The binder covers a patch of acylphosphatase from Alcanivorax borkumensis where two loops lie beside a helix, presenting small hydrophobic side chains, exposed backbone and a tryptophan. All structures and binding changes described here are computed; none has been measured.

Target sequence: MTTKHVLVSGIVQGVGYRAWARQEATRRNLTGWVRNCADGRVEALLEGEADAVDDMLNAMHQGPALAQVDRILVEEGNNDDDGPRSTHFEVT

Starting nanobody (VHH) sequence: EVQLVESGGGLVQPGRSLTLSCAASGFTFIDYSMGWYRQAPGKQRELVAAIINGYPNYADSVKGRFTISRDNAKNSIYLQMNSLRPEDTALYYCAAVSDEGYVEYWGQGTQVTVSS

Predicted starting complex, target first:
């Protein structure tokens, strides 16, 4: 099990990125969340099997059809003081 | 039944212009983002231009030469292609993209060939 925290830059808001990410993460049995940041980036937490997390990250470099992803910053996920574990992947 | 019908392709000399049109029917046009893609022989299909939140966005290779526009009253999008180069030779597709970020409908494509 691996947790990754990511920030996606580019033309990534208003293109269906969050809905796309939810669907693609769910297909890979990942849990976590995705949200739009005020600075125009998309932020996500990806949690699941290491291979599935890596596969999701590769897909996120492409993104949904109209996205133009410039950069993805990847950090190890924070595992402290969250509430109940997520059982699915959410848009927040 | 959904249709996306492209037109305006053809054979032109380098440096000339073409205007592509895409007429949409069979779905609620204003609910979809619209874009133009192209596919050259031996290459993957690539996004050329799209209108996102009312703003045009372009691939780097066409910025300053191509202009996308959208007319919701006519359920249509257009691509004005100026200063055409041999590298612009491709099959050009109209695409309707859902709010979930997937291309839901593709047109059949219109061929643009830029050759001396």

Residues are numbered sequentially along each chain, not by an antibody scheme. At the start, binder I52 and N57 meet V15 and I11 in the first target loop. Binder Y37, L47, A50, V97 and G101 gather around A65 and L66 in the second, while binder E100 and Y102 face the helix. Each trial is compared with the baseline, the best design so far.

## Trial 1: V97→M

With V97→M in CDR3, the nanobody is predicted to bind far worse. Valine rests against target A65 and L66, whereas the methionine variant cannot be placed reliably on the target. A compact branched side chain probably fits this space better than a long, flexible one.

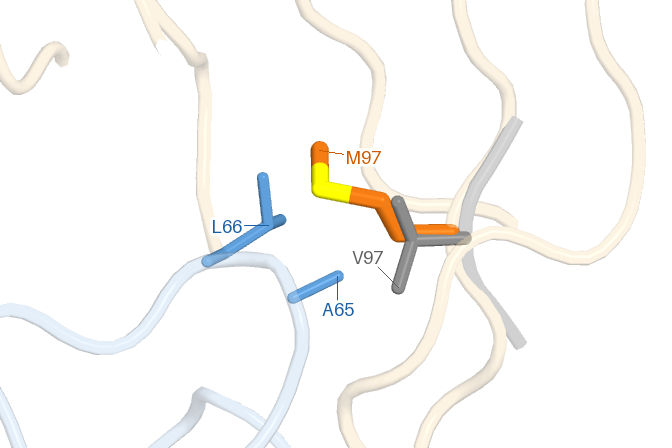
V97→M overlaid on the earlier pose near target A65 and L66, with the old side chain gray, the new one orange and target residues blue. Only one of the repeated predictions is pictured each time, with dashes for its possible hydrogen bonds; some don't hold up in repeat predictions, and the text doesn't count them.

## Trial 2: Y102→W

Predicted binding is greatly reduced by Y102→W, also in CDR3. Tyrosine lies against target W20 and Q23 and hydrogen-bonds to E24. Tryptophan yields no dependable binding mode, perhaps because it is bulkier and lacks the hydroxyl.

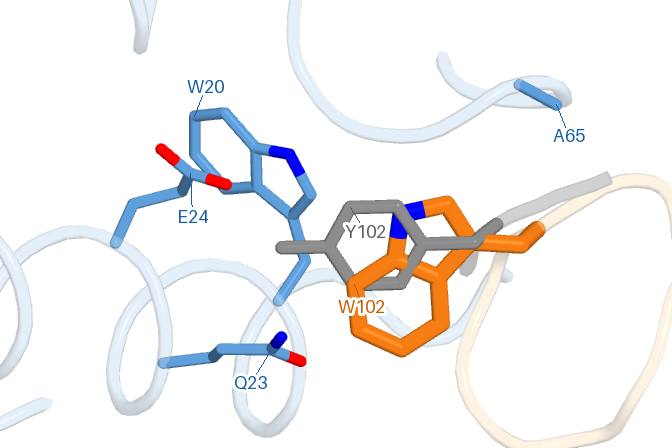
Y102→W with target W20, Q23, E24 and A65.

## Trial 3: Y102→L

The Y102→L variant is predicted to bind much worse, and its position on the target is uncertain. Leucine offers neither a flat ring for target W20 nor a hydrogen-bonding group for E24, suggesting that hydrophobicity alone is insufficient here.

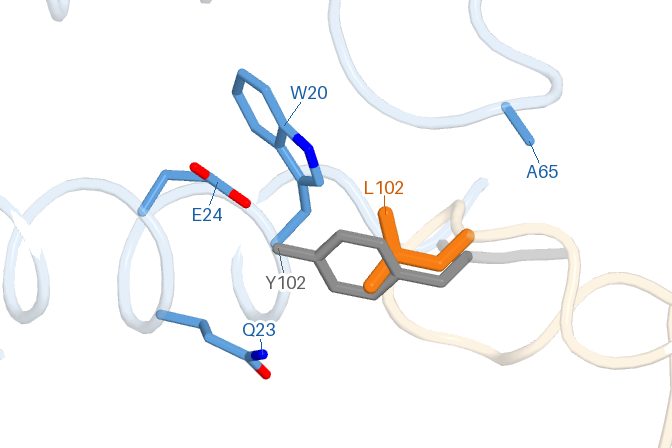
Y102→L superimposed on the earlier pose, beside target W20, Q23, E24 and A65.

## Trial 4: Y102→T

Y102→T sharply reduces predicted binding and leaves no trustworthy model of the complex. Threonine keeps a hydroxyl but holds it near the backbone, probably too far away to reproduce tyrosine's contacts with the target helix.

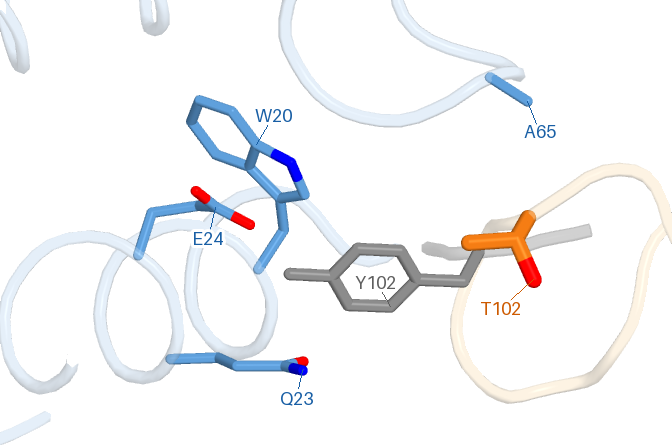
Y102→T near target W20, Q23, E24 and A65.

## Trial 5: G101→F

The CDR3 mutation G101→F gives a design predicted to bind far worse. Glycine forms a backbone-to-backbone hydrogen bond with target A65. A large ring may crowd this close approach or reshape CDR3, though the variant's placement is too uncertain to tell.

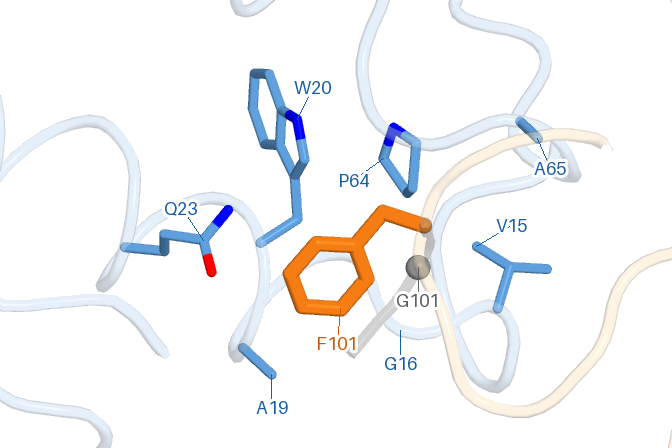
G101→F among target V15, G16, A19, W20, Q23, P64 and A65.

## Trial 6: Y102→F

Predicted binding falls steeply with Y102→F, and no reliable pose emerges. This mutation removes only the hydroxyl that bonds to target E24. That polar tip therefore appears important in the starting arrangement, even when the ring is preserved.

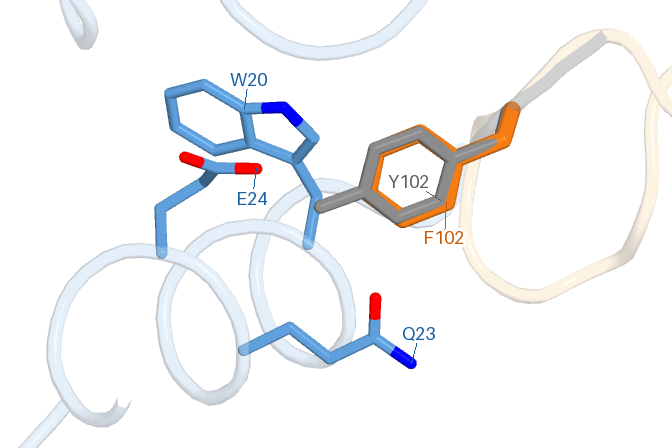
Y102→F facing target W20, Q23 and E24.

## Trial 7: N57→F

With N57→F in CDR2, predicted binding is much reduced. Asparagine touches target I11, but a hydrophobic neighbour does not guarantee room for an aromatic ring. Either bulk or lost polarity could be responsible, since the variant has no settled pose to distinguish them.

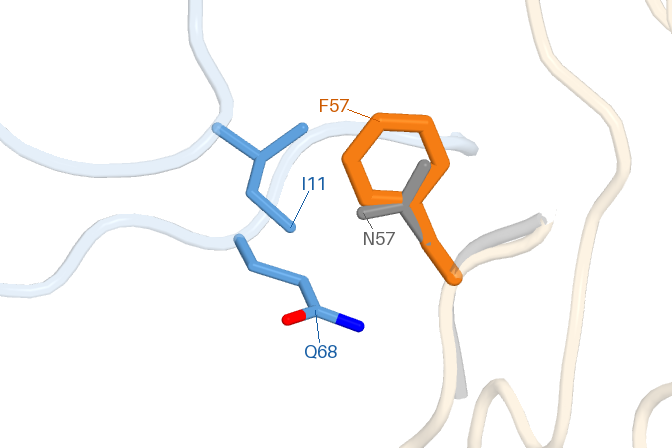
N57→F with target I11 and Q68.

## Trial 8: I52→L

The CDR2 variant I52→L is predicted to bind worse, so the starting design remains the baseline. Isoleucine contacts target V15, while leucine reaches both V15 and L66. The added contact does not explain the decline; one possibility is that this position prefers branching next to the backbone.

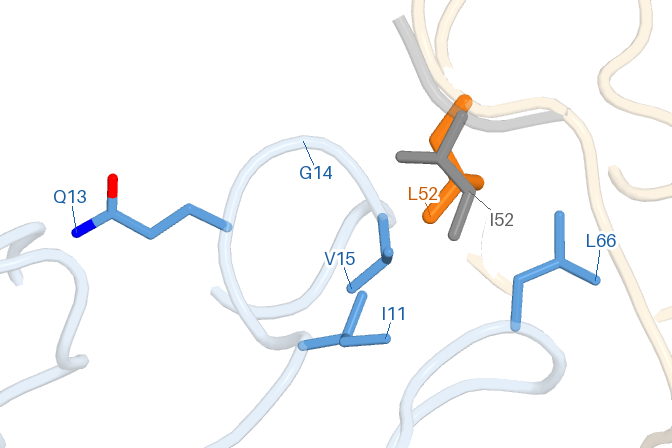
I52→L beside target I11, Q13, G14, V15 and L66.

## Trial 9: G101→V

G101→V improves predicted binding and becomes the baseline. Glycine's backbone hydrogen bond to target A65 disappears, and valine only grazes target A19.

The larger changes lie elsewhere. Binder S33 gains a hydrogen bond to the backbone of target G14, and binder D99 settles against G14 and bonds to the backbone of V15. Meanwhile, binder A50 leaves target L66, and binder Y102 gives up target Q23 and E24, now lying against A19, W20 and P64. Valine restricts the backbone more than glycine does, with less bulk than phenylalanine, so it may favor a CDR3 shape that engages the first target loop more closely.

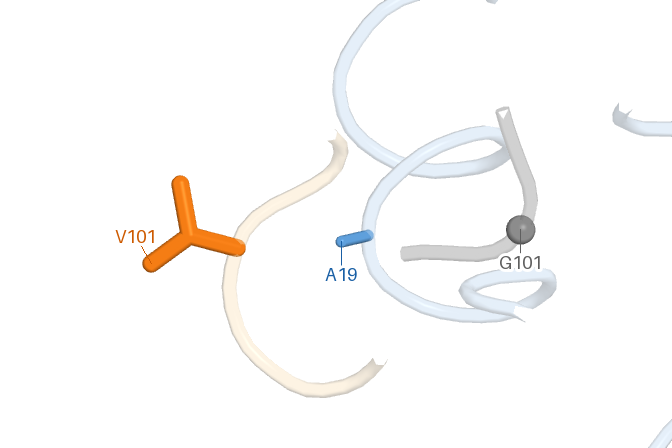
G101→V near target A19, with the old binder overlaid on the new pose.

## Trial 10: Y102→I

On the new baseline, Y102→I greatly reduces predicted binding. Tyrosine spans target A19, W20 and P64, while the isoleucine variant finds no convincing placement. Even without the bond to target E24, tyrosine seems to supply a shape and reach that a branched aliphatic residue cannot.

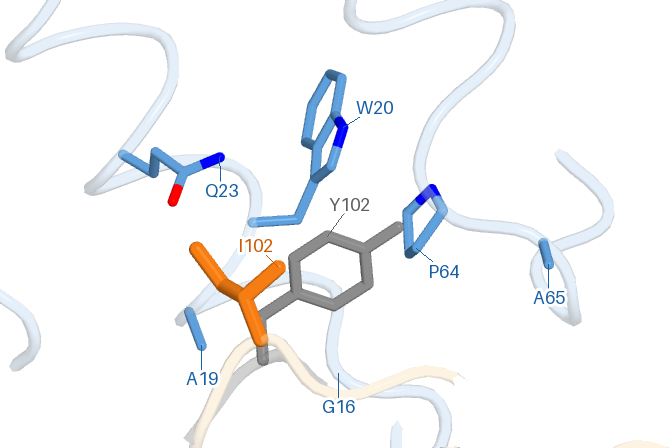
Y102→I among target G16, A19, W20, Q23, P64 and A65.

## Trial 11: I52→V

The I52→V variant is predicted to bind better, and the mutation is carried forward with G101→V. Valine keeps isoleucine's contacts with target G14 and V15 and adds I11, while binder D99 gains contact with target G16. Valine shares isoleucine's branching next to the backbone but is one carbon smaller, which may let the first target loop sit closer.

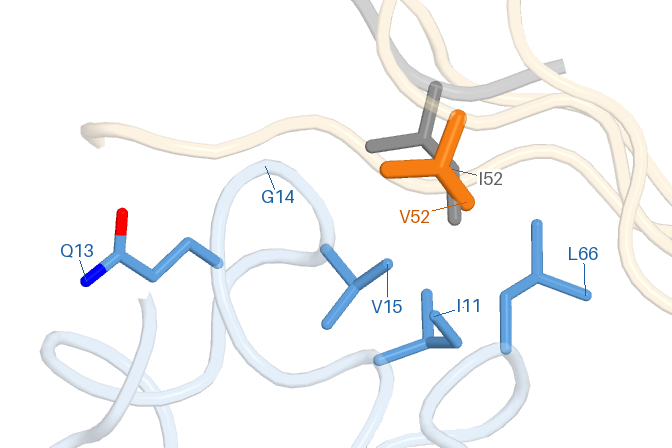
I52→V with target I11, Q13, G14, V15 and L66.

## Trial 12: N53→L

Predicted binding is reduced by N53→L in CDR2. Asparagine only brushes target Q13 and G14. Leucine presses more fully on G14, but a backbone hydrogen bond between binder S98 and target G16 is lost. The extra packing plausibly fails to repay that loss, and asparagine stays.

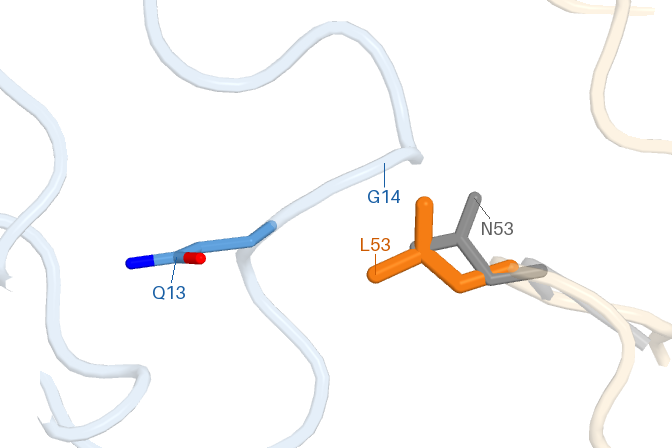
N53→L beside target Q13 and G14.

## Trial 13: Y102→K

With Y102→K, the nanobody is predicted to bind far worse and has no well-defined position on the target. Lysine has length, but its flexible chain and positive charge probably make a poor substitute for a ring against the largely nonpolar target A19, W20 and P64.

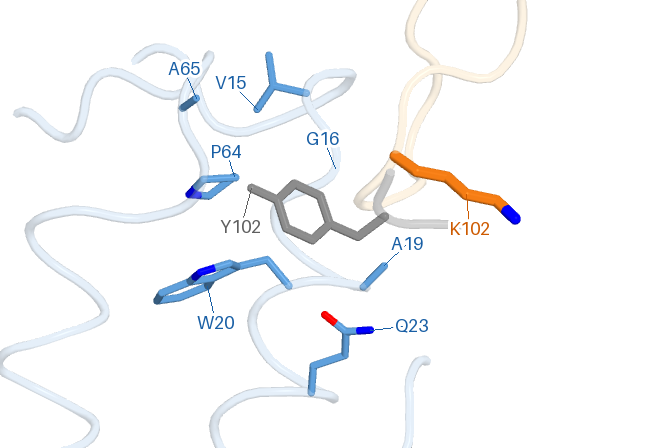
Y102→K among target V15, G16, A19, W20, Q23, P64 and A65.

## Trial 14: V52→L

V52→L strongly reduces predicted binding. Valine fits against target I11, G14 and V15, whereas leucine gives no credible complex. Leucine has now lost to both isoleucine and valine here, supporting the inference that a compact side chain, branched near the backbone, suits this loop.

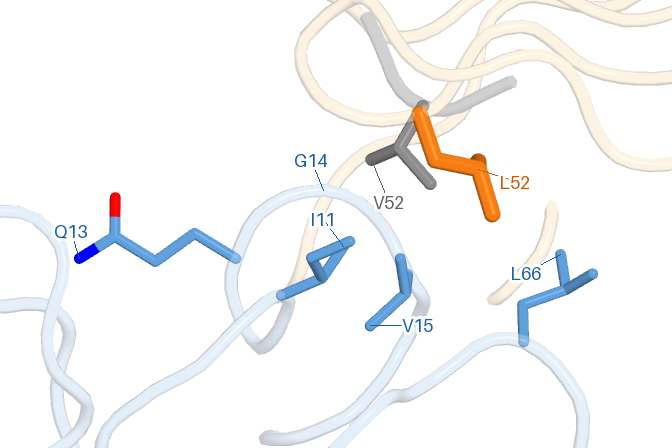
V52→L near target I11, Q13, G14, V15 and L66.

## Trial 15: Y58→D

Predicted binding is essentially unchanged by Y58→D in CDR2, and the baseline keeps tyrosine. That residue only skims target Q68. Aspartate makes no consistent target contact, although neighbouring binder N57 gains a hydrogen bond to Q68. Tolerance of so different a residue suggests that position 58 is peripheral.

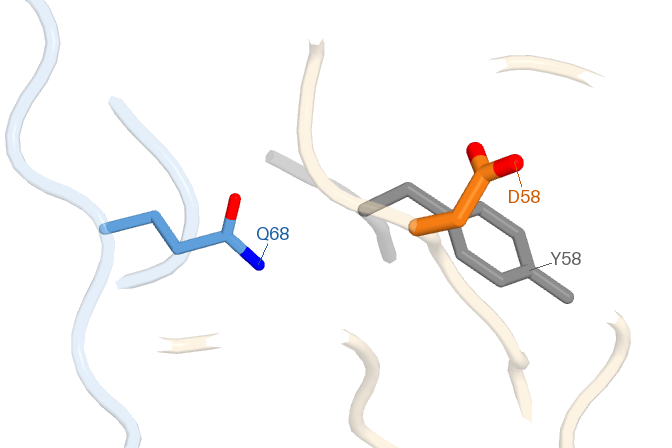
Y58→D beside target Q68.

## Trial 16: A95→I

A95→I, at the base of CDR3, improves predicted binding and joins the baseline. Alanine scarcely reaches target L66, while isoleucine packs against it, apparently filling spare room with hydrophobic surface. Binder Y102 also gains a hydrogen bond to the backbone of target A65, and binder W106 loses contact with A65, so some of the benefit may come from a local adjustment.

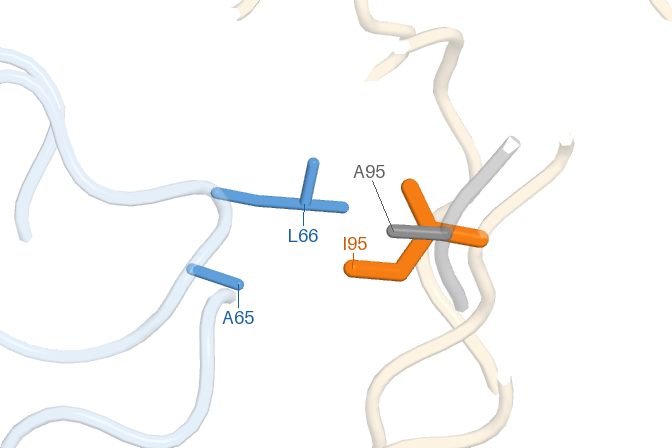
A95→I with target A65 and L66.

## The resulting design

The best design carries I52→V/A95→I/G101→V. It is predicted to bind far better than the starting nanobody, and its interface is modelled with confidence.

Final sequence: EVQLVESGGGLVQPGRSLTLSCAASGFTFIDYSMGWYRQAPGKQRELVAAIVNGYPNYADSVKGRFTISRDNAKNSIYLQMNSLRPEDTALYYCIAVSDEVYVEYWGQGTQVTVSS

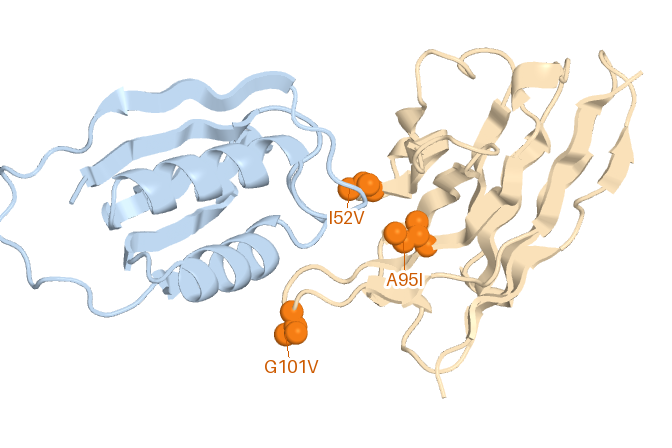
The whole final complex, with the target pale blue, the binder pale orange and the I52→V/A95→I/G101→V side chains as orange spheres.

## What this target wants from a binder

The predictions favor compact, branched hydrophobic residues against the two target loops: binder V52 on I11, G14 and V15, binder V97 on V15 and L66, and binder I95 on L66. Valine is also favored at binder position 101, probably for its effect on CDR3 shape. Binder position 102 calls for tyrosine, which covers target G16, A19, W20 and P64 and bonds to the backbone of A65. Every replacement tried there is predicted to bind far worse.

Polar groups complete the modelled interface. Binder S33 bonds to the target backbone at G14, binder Y37 at A65, and binder D99 along G14 to G16, while binder D99 and E100 form salt bridges with target R18. These binder positions are not mutated in any trial, so the case for keeping them rests on contacts alone.

The predictions argue against leucine at binder positions 52 and 53, methionine at 97, and phenylalanine at 57 and 101. They favor added bulk only selectively, as at 95 and 101, and an extra hydrophobic contact is best judged together with the backbone hydrogen bonds gained or lost around it.